# Reading a minibinder's interface with an RES domain protein

A helical tyrosine lies at the heart of this site on the target, an RES domain-containing protein from Gammaproteobacteria. Around it are hydrophobic side chains and several acidic ones, which a 64-residue minibinder meets with two helices and a loop.

Target: MILYRLTKTKYLSTAWTGYGAKEAGGRWNSVGTSMVYVSETASLAMLETLVHLHAAQILDYYTLMRIDVPEDQIQSADMDELPDNWAAEEAPPDLAVYGDAWIFTKGSIALRVPSALSPVEYNYLLNPEHPDFYGIIQMAEIIPFQFDSRLKPDRK

Starting binder: MSEKSIYYVVKWLQVSSPGASYEELRKKVERYKYFVQTPEDAERIVDLAYNYTPEEVEEALERQ

In silico complex, binder last:
Amino acid sequence: MILYRLTKTKYLSTAWTGYGAKEAGGRWNSVGTSMVYVSETASLAMLETLVHLHAAQILDYYTLMRIDVPEDQIQSADMDELPDNWAAEEAPPDLAVYGDAWIFTKGSIALRVPSALSPVEYNYLLNPEHPDFYGIIQMAEIIPFQFDSRLKPDRK
Amino acid sequence: MSEKSIYYVVKWLQVSSPGASYEELRKKVERYKYFVQTPEDAERIVDLAYNYTPEEVEEALERQ
Repeated sequence: MILYRLTKTKYLSTAWTGYGAKEAGGRWNSVGTSMVYVSETASLAMLETLVHLHAAQILDYYTLMRIDVPEDQIQSADMDELPDNWAAEEAPPDLAVYGDAWIFTKGSIALRVPSALSPVEYNYLLNPEHPDFYGIIQMAEIIPFQFDSRLKPDRK
Repeated sequence: MSEKSIYYVVKWLQVSSPGASYEELRKKVERYKYFVQTPEDAERIVDLAYNYTPEEVEEALERQ
């Protein structure tokens, strides 16, 4: 399955380590848990980036990456286990507890989760501590990318 | 399974199923087979989730 990640170019050397999520926490991980967030489509990866940007950050350089994860290494989150408010702007802490358990049990390279931004689409969590993870990321590809000039504050 | 992974699954059970009976926890672990490696691990996870407080689980995780 082809999945997409957008990152600031200055962080490219750590793009697959899960360091950013480990330091800041995320919707599906606690502070201290390494996790890599990827999206079903390049457009969803862009949307996930845009909603978290501060005003000047759109002017930074970004790198789009794509990775191929074996289908048999993709588990799916059970939608019936998510709290009713799973899509809230501020995530309920239950999501991070679930993601942490998945990381440390190492049952798969990827976990499919619903997108809070696009509820008919999916994001995928990647486990950088999974023993087969390194073999996946060494095949990652960089795709030429720029944000469209119409997204930038000084452009029409 | 490692001790760390066992206690993370225990924490998940306690947070996602507060006040659950022993049988409810057992059924949940059976439903989430990808969190466990052996039936012995599943039984231990259910026992810990039922008998330990959330505070005791956090203390166990800190020792890992």

All structures and effects on binding described here are computational predictions, not measurements. Each variant is built on the working design, the best one so far, beginning with the starting binder. Changes are always in the binder, and residues numbered 75 or higher belong to the target.

## Variant 1

The binder's loop residue Phe35 nestles against the target's Tyr98, Ala101, Trp102 and Thr105. What does p.Phe35Ile do?

Computed binding goes down sharply, and the binder has no reliable placement. Isoleucine is still hydrophobic, but its shorter, branched side chain probably cannot replace a flat ring in this partly aromatic patch.

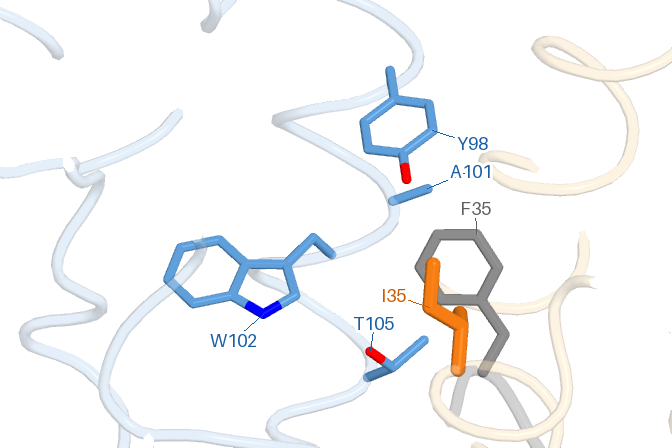
The p.Phe35Ile change beside Tyr98, Ala101, Trp102 and Thr105, with the old side chain gray, the new one orange and target residues blue. Each close-up shows one of several predicted models, with close polar atoms joined by dashes; the discussion ignores those that don't recur across predictions.

## Variant 2

Binder Met1 grazes the target's Thr105, Lys4 rests on Phe104, Tyr8 lies against Asp100 and Phe104, and Lys28 forms a salt bridge with Glu81. How does p.Met1Arg + p.Lys4Ser + p.Tyr8Lys + p.Lys28Leu fare?

The set is expected to reduce affinity greatly, and the complex becomes uncertain. Poorer cover for Phe104 and removal of the charge facing Glu81 could both contribute.

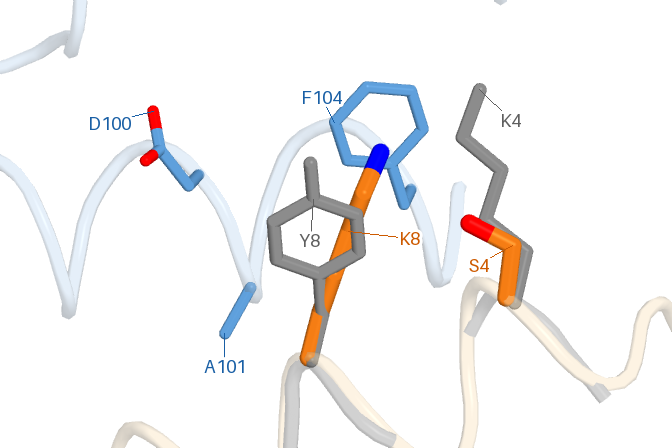
The p.Tyr8Lys and p.Lys4Ser changes near Asp100, Ala101 and Phe104, overlaid on the earlier design's pose.

## Variant 3

Besides Tyr8 on Asp100 and Phe104, the binder has Arg31 paired with the target's Asp78. Tyr32 hydrogen-bonds to Asp78 and touches Glu81, while Tyr34 touches Gln75 and hydrogen-bonds to Tyr98. What follows from p.Tyr8Glu + p.Arg31His + p.Tyr32Phe + p.Tyr34Phe?

Computed binding falls steeply, with no dependable arrangement of the chains. A glutamate near Asp100 may be repelled, but the other changes prevent singling it out.

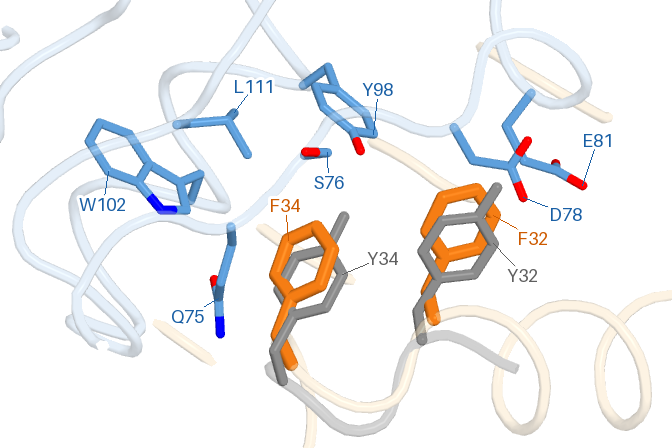
The p.Tyr34Phe and p.Tyr32Phe changes among Gln75, Asp78, Glu81, Tyr98 and Trp102.

## Variant 4

Binder Phe35 sits against the target's Tyr98, Ala101, Trp102 and Thr105. What is the effect of p.Phe35His?

A large reduction in affinity is expected. His35 only brushes Thr105 and Gly107. Elsewhere, Trp12 reaches Glu81 and Tyr34 reaches Trp102, while the Lys28–Glu81 salt bridge and Tyr32's packing on Asp78 disappear. A ring alone seems insufficient here, since the smaller, more polar imidazole leaves the hydrophobic patch.

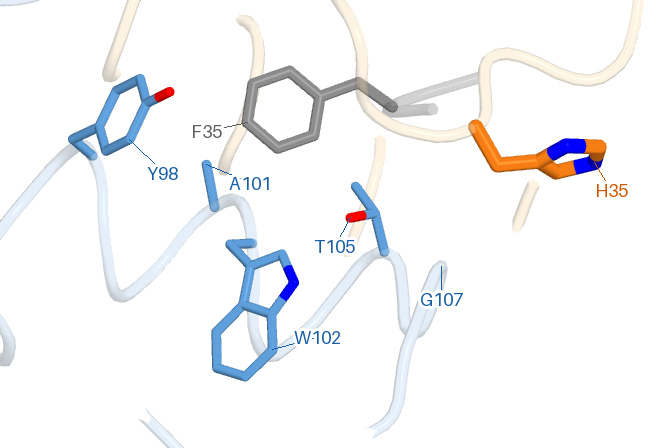
The p.Phe35His change with Tyr98, Ala101, Trp102, Thr105 and Gly107.

## Variant 5

Val15, on the binder's first helix, touches the target's Asp94 and Val97. How does p.Val15Leu compare?

Computed binding drops a long way, and the binder's position is unresolved. Leucine adds just one carbon but branches farther from the backbone, so this spot may be particular about shape.

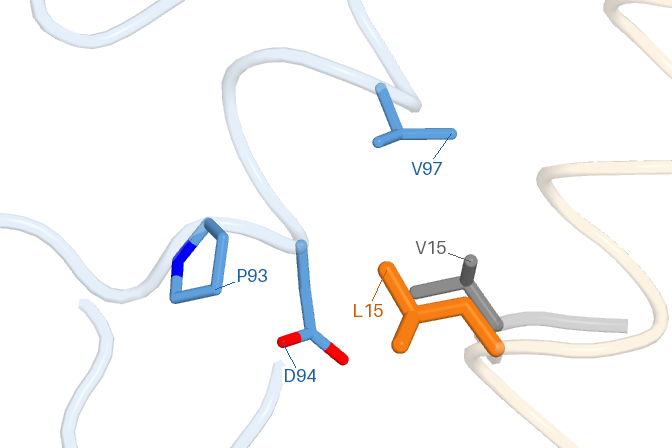
The p.Val15Leu change near Pro93, Asp94 and Val97.

## Variant 6

Binder Trp12 covers the target's Val97 and Tyr98, and Tyr32 meets Asp78 and Glu81, hydrogen-bonding to the former. What happens with p.Trp12Phe + p.Tyr32Ala?

The pair is expected to reduce affinity severely, and no convincing complex emerges. Both side chains shrink, plausibly leaving gaps, though their effects cannot be separated.

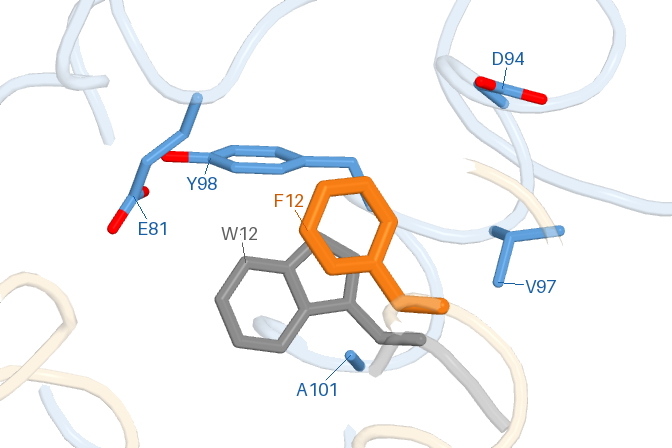
The p.Trp12Phe change amid Glu81, Asp94, Val97, Tyr98 and Ala101.

## Variant 7

Binder Lys11 leans on the target's Val97. What comes of p.Lys11Leu?

Computed binding goes far down, leaving the docking in doubt. The old contact does not explain this, since leucine ought to suit a valine neighbor. Lysine's flexibility, or its positive charge near an acidic surface, may matter.

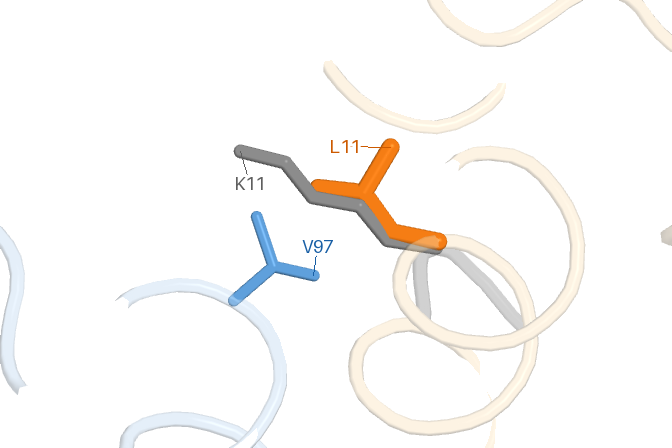
The p.Lys11Leu change next to Val97.

## Variant 8

The binder's Trp12 touches the target's Val97 and Tyr98, and Val15 touches Asp94 and Val97. Where does p.Trp12Phe + p.Val15Glu lead?

Affinity is expected to be much reduced, and the modelled placement is unreliable. Glutamate would bring negative charge toward Asp94 while phenylalanine offers less surface than tryptophan; either could be responsible.

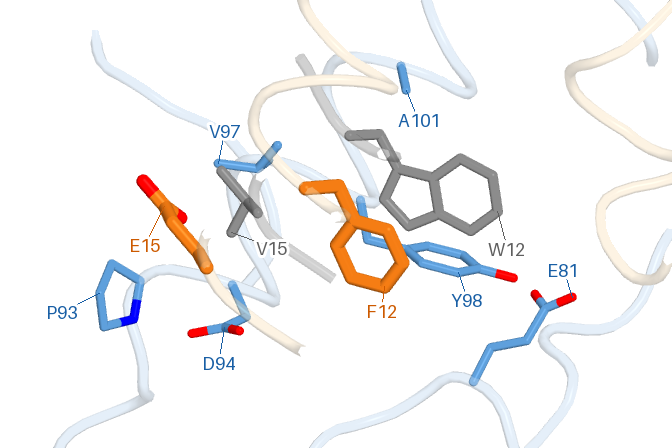
The p.Trp12Phe and p.Val15Glu changes with Glu81, Asp94, Val97 and Tyr98.

## Variant 9

Binder Trp12 lies over the target's Val97 and Tyr98, with Tyr32 against Asp78 and Glu81. What does p.Trp12Ile + p.Tyr32Asn bring?

It brings a steep decline in computed binding and no trustworthy structure of the complex. Asparagine can still hydrogen-bond, but neither replacement has the reach or broad face of the ring it displaces.

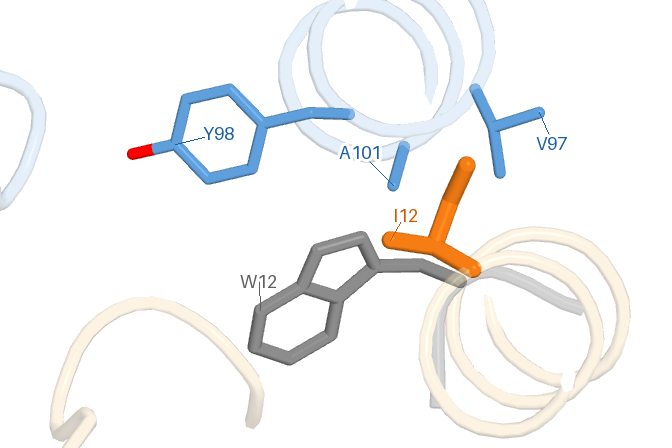
The p.Trp12Ile change near Val97, Tyr98 and Ala101, superimposed on the earlier design's pose.

## Variant 10

Binder Trp12 spans the target's Val97 and Tyr98. How does p.Trp12Val do by itself?

This single change is expected to reduce affinity heavily, with the binder finding no settled position. It suggests that the large indole matters in its own right, consistent with the combined variants that shrink this residue.

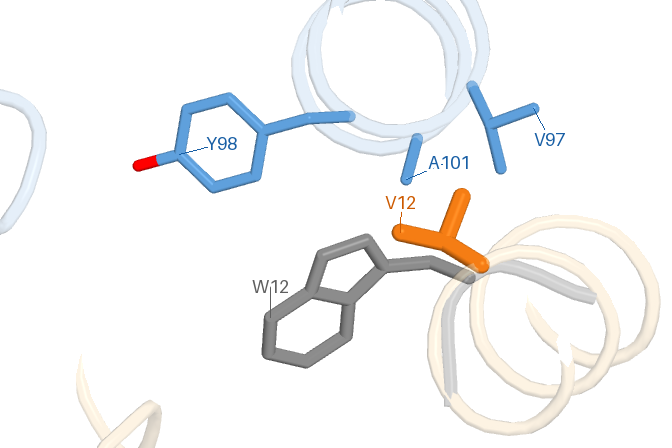
The p.Trp12Val change near Val97, Tyr98 and Ala101, placed on the earlier design's pose.

## Variant 11

Tyr8, on the binder's first helix, presses against the target's Asp100 and Phe104. What does p.Tyr8Val do?

Computed binding goes down markedly. Val8 keeps both neighbors and adds Ala101, which Trp12 also reaches. Ser5 gains a hydrogen bond to the Phe104 backbone but leaves Thr105, and Tyr34 loses its hydrogen bond to Tyr98. The helix may shift to fill the space the ring leaves, making new contacts without a better fit.

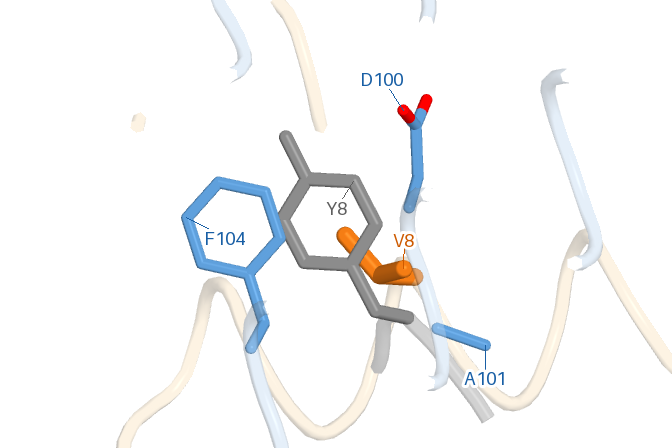
The p.Tyr8Val change beside Asp100, Ala101 and Phe104.

## Variant 12

Binder Lys4 touches the target's Phe104, Arg31 pairs with Asp78, Tyr32 meets Asp78 and Glu81, and Phe35 occupies the patch around Trp102. What results from p.Lys4His + p.Arg31Glu + p.Tyr32Leu + p.Phe35Ala?

A major reduction in affinity is expected, and no credible complex forms. Losing the Phe35 ring may be enough, given the single changes there, although the charge reversal facing Asp78 could also hurt.

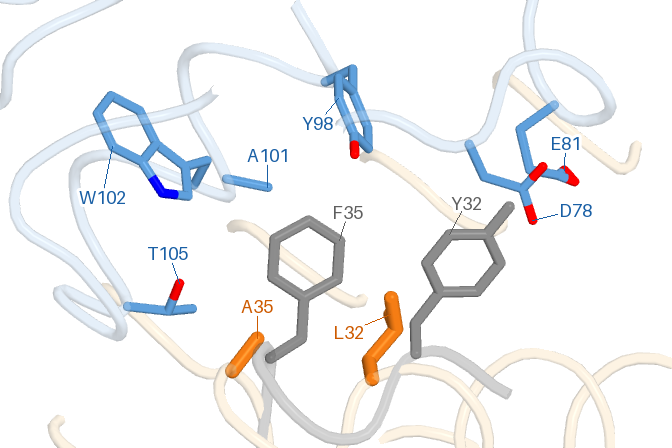
The p.Phe35Ala and p.Tyr32Leu changes with Asp78, Glu81, Tyr98 and Trp102, overlaid on the earlier design's pose.

## Variant 13

Binder Val15 sits by the target's Asp94 and Val97, and Arg31 forms a salt bridge with Asp78. How does p.Val15Ala + p.Arg31Gln turn out?

Computed binding sinks considerably, and the interface is too uncertain to describe. Alanine offers Val97 less surface and glutamine has no charge to offer Asp78, so the cause could lie at either position.

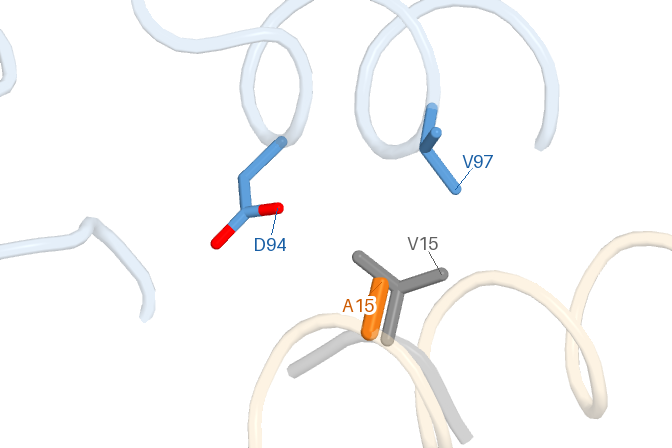
The p.Val15Ala change beside Asp94 and Val97.

## Variant 14

The binder's Lys4 rests on the target's Phe104, and Phe35 on Tyr98, Ala101, Trp102 and Thr105. What is the result of p.Lys4Ile + p.Phe35Ile?

The combination is expected to reduce affinity drastically, again without a clear binding position. Since p.Phe35Ile does this alone, the variant shows only that isoleucine at position 4 does not rescue it.

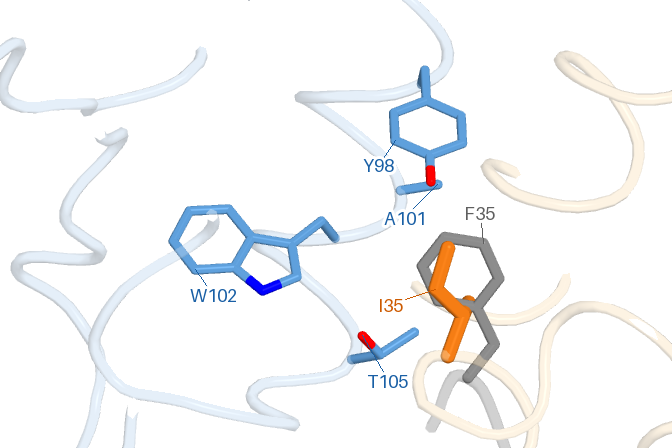
The p.Phe35Ile change among Tyr98, Ala101, Trp102 and Thr105.

## Variant 15

Binder Tyr32 hydrogen-bonds to the target's Asp78 and lies against both Asp78 and Glu81. What does p.Tyr32His do?

Computed binding goes up sharply, and this variant becomes the working design. His32 keeps the Glu81 contact but lets go of Asp78, and Arg31 also loses its salt bridge to Asp78. Lost contacts do not readily explain a gain. Perhaps a compact polar ring fits this acidic edge better than a long phenol.

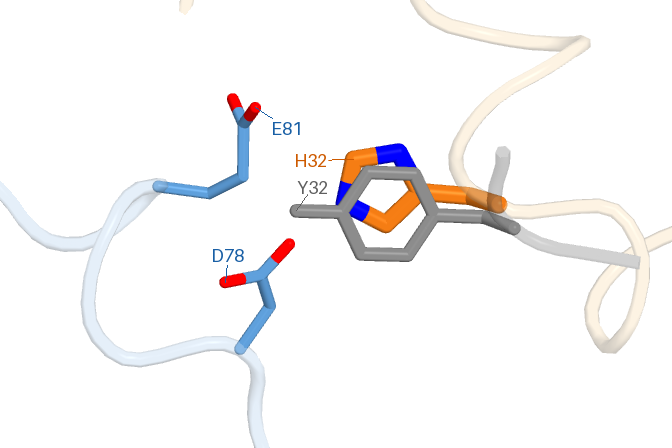
The p.Tyr32His change beside Asp78 and Glu81.

## Variant 16

In the working design, binder Arg31 now forms a salt bridge with the target's Glu81, which His32 also touches. How does p.Arg31Ile + p.His32Asn compare?

Affinity is expected to be strongly reduced, and the binder's placement becomes doubtful. Glu81 loses a charged partner and a neighboring ring together, and either loss may count. The working design keeps Arg31 and His32.

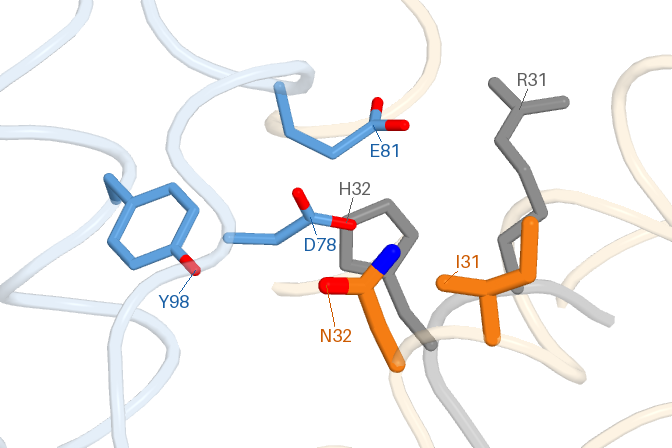
The p.His32Asn and p.Arg31Ile changes near Asp78, Glu81 and Tyr98.

## Variant 17

Binder Ser5 contacts the target's Phe104 and Thr105, while Tyr34 touches Gln75 and hydrogen-bonds to Tyr98. What follows from p.Ser5Ala + p.Tyr34Ile?

The pair is expected to enhance affinity, and both changes join the working design. Ala5 keeps the same neighbors, and Ile34 sits against Gln75 and Tyr98 without the hydrogen bond. Alanine favors helices and suits the nonpolar face of Phe104, while isoleucine may supply adequate packing. Neither can be credited alone.

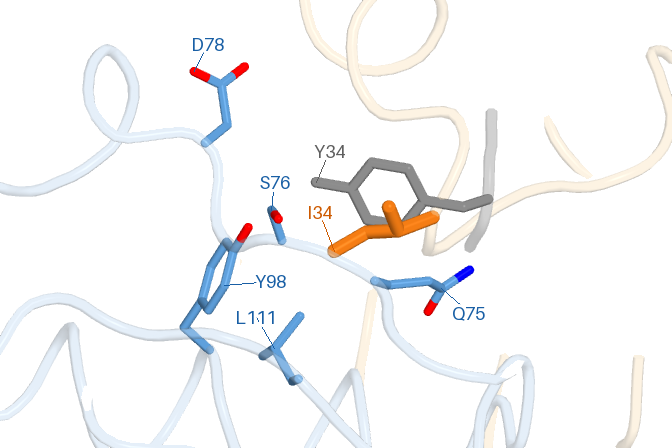
The p.Tyr34Ile change with Gln75, Ser76, Asp78, Tyr98 and Leu111.

## Variant 18

Binder Ser2 skims the target's Phe104, whereas Lys27 on the second helix, and Pro39 and Val46 on the third, have no persistent target contact. What is the effect of p.Ser2Asp + p.Lys27Arg + p.Pro39Glu + p.Val46Ala?

Computed binding goes up, and the whole set is carried forward. None of the new residues touches the target consistently, though Trp12 gains Glu81 and Ile34 leaves Tyr98. The contacts offer no clear explanation; an effect on the binder's own fold is possible.

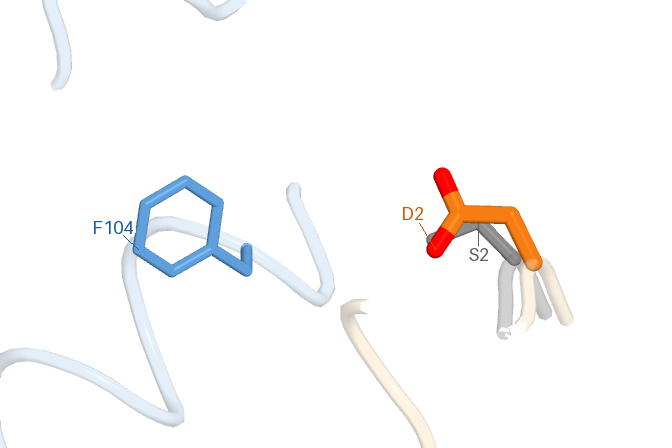
The p.Ser2Asp change near Phe104.

## What the target wants from a binder

The best design is variant 18, which carries p.Ser2Asp + p.Ser5Ala + p.Lys27Arg + p.Tyr32His + p.Tyr34Ile + p.Pro39Glu + p.Val46Ala. Its computed binding is far above that of the starting binder, and its interface is predicted with confidence.

Final binder: MDEKAIYYVVKWLQVSSPGASYEELRRKVERHKIFVQTEEDAERIADLAYNYTPEEVEEALERQ

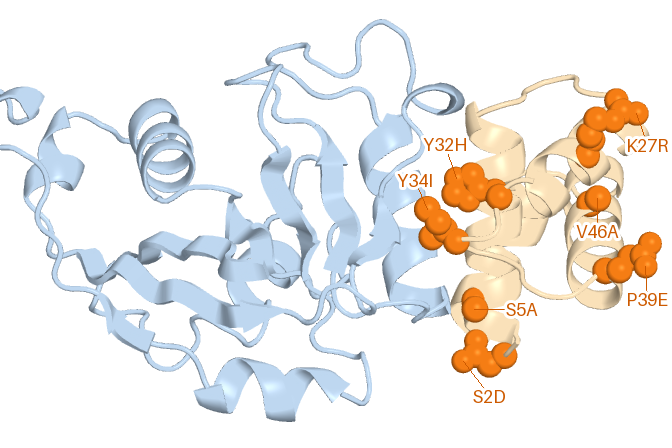
The whole final complex, with the target pale blue, the binder pale orange and side chains that differ from the start as orange spheres.

The predictions favor large aromatic side chains along the target helix running from Asp94 to Thr105. Binder Phe35 meets Tyr98, Ala101, Trp102 and Thr105, Trp12 lies on Tyr98 and Glu81, and Tyr8 covers Asp100, Ala101 and Phe104. Around them, the predictions prefer compact Val15 and long, charged Lys11 beside Val97. Lys4 and Ala5 sit against Phe104, and Ile34 against Gln75, though these positions are only ever changed in combination.

At the acidic edge, the favored arrangement centers on the target's Glu81 rather than Asp78. Binder Lys28 and Arg31 form salt bridges with it, although neither is varied alone. His32, the one change shown to raise computed binding by itself, touches Glu81 and in the final model also packs against and hydrogen-bonds to Tyr98.

The predictions argue against shrinking the rings at binder positions 8, 12 and 35, and against leucine at 11 or 15. More tentatively, they discourage acidic side chains facing the target's Asp78, Asp94 or Asp100, and removal of the positive charges beside Glu81.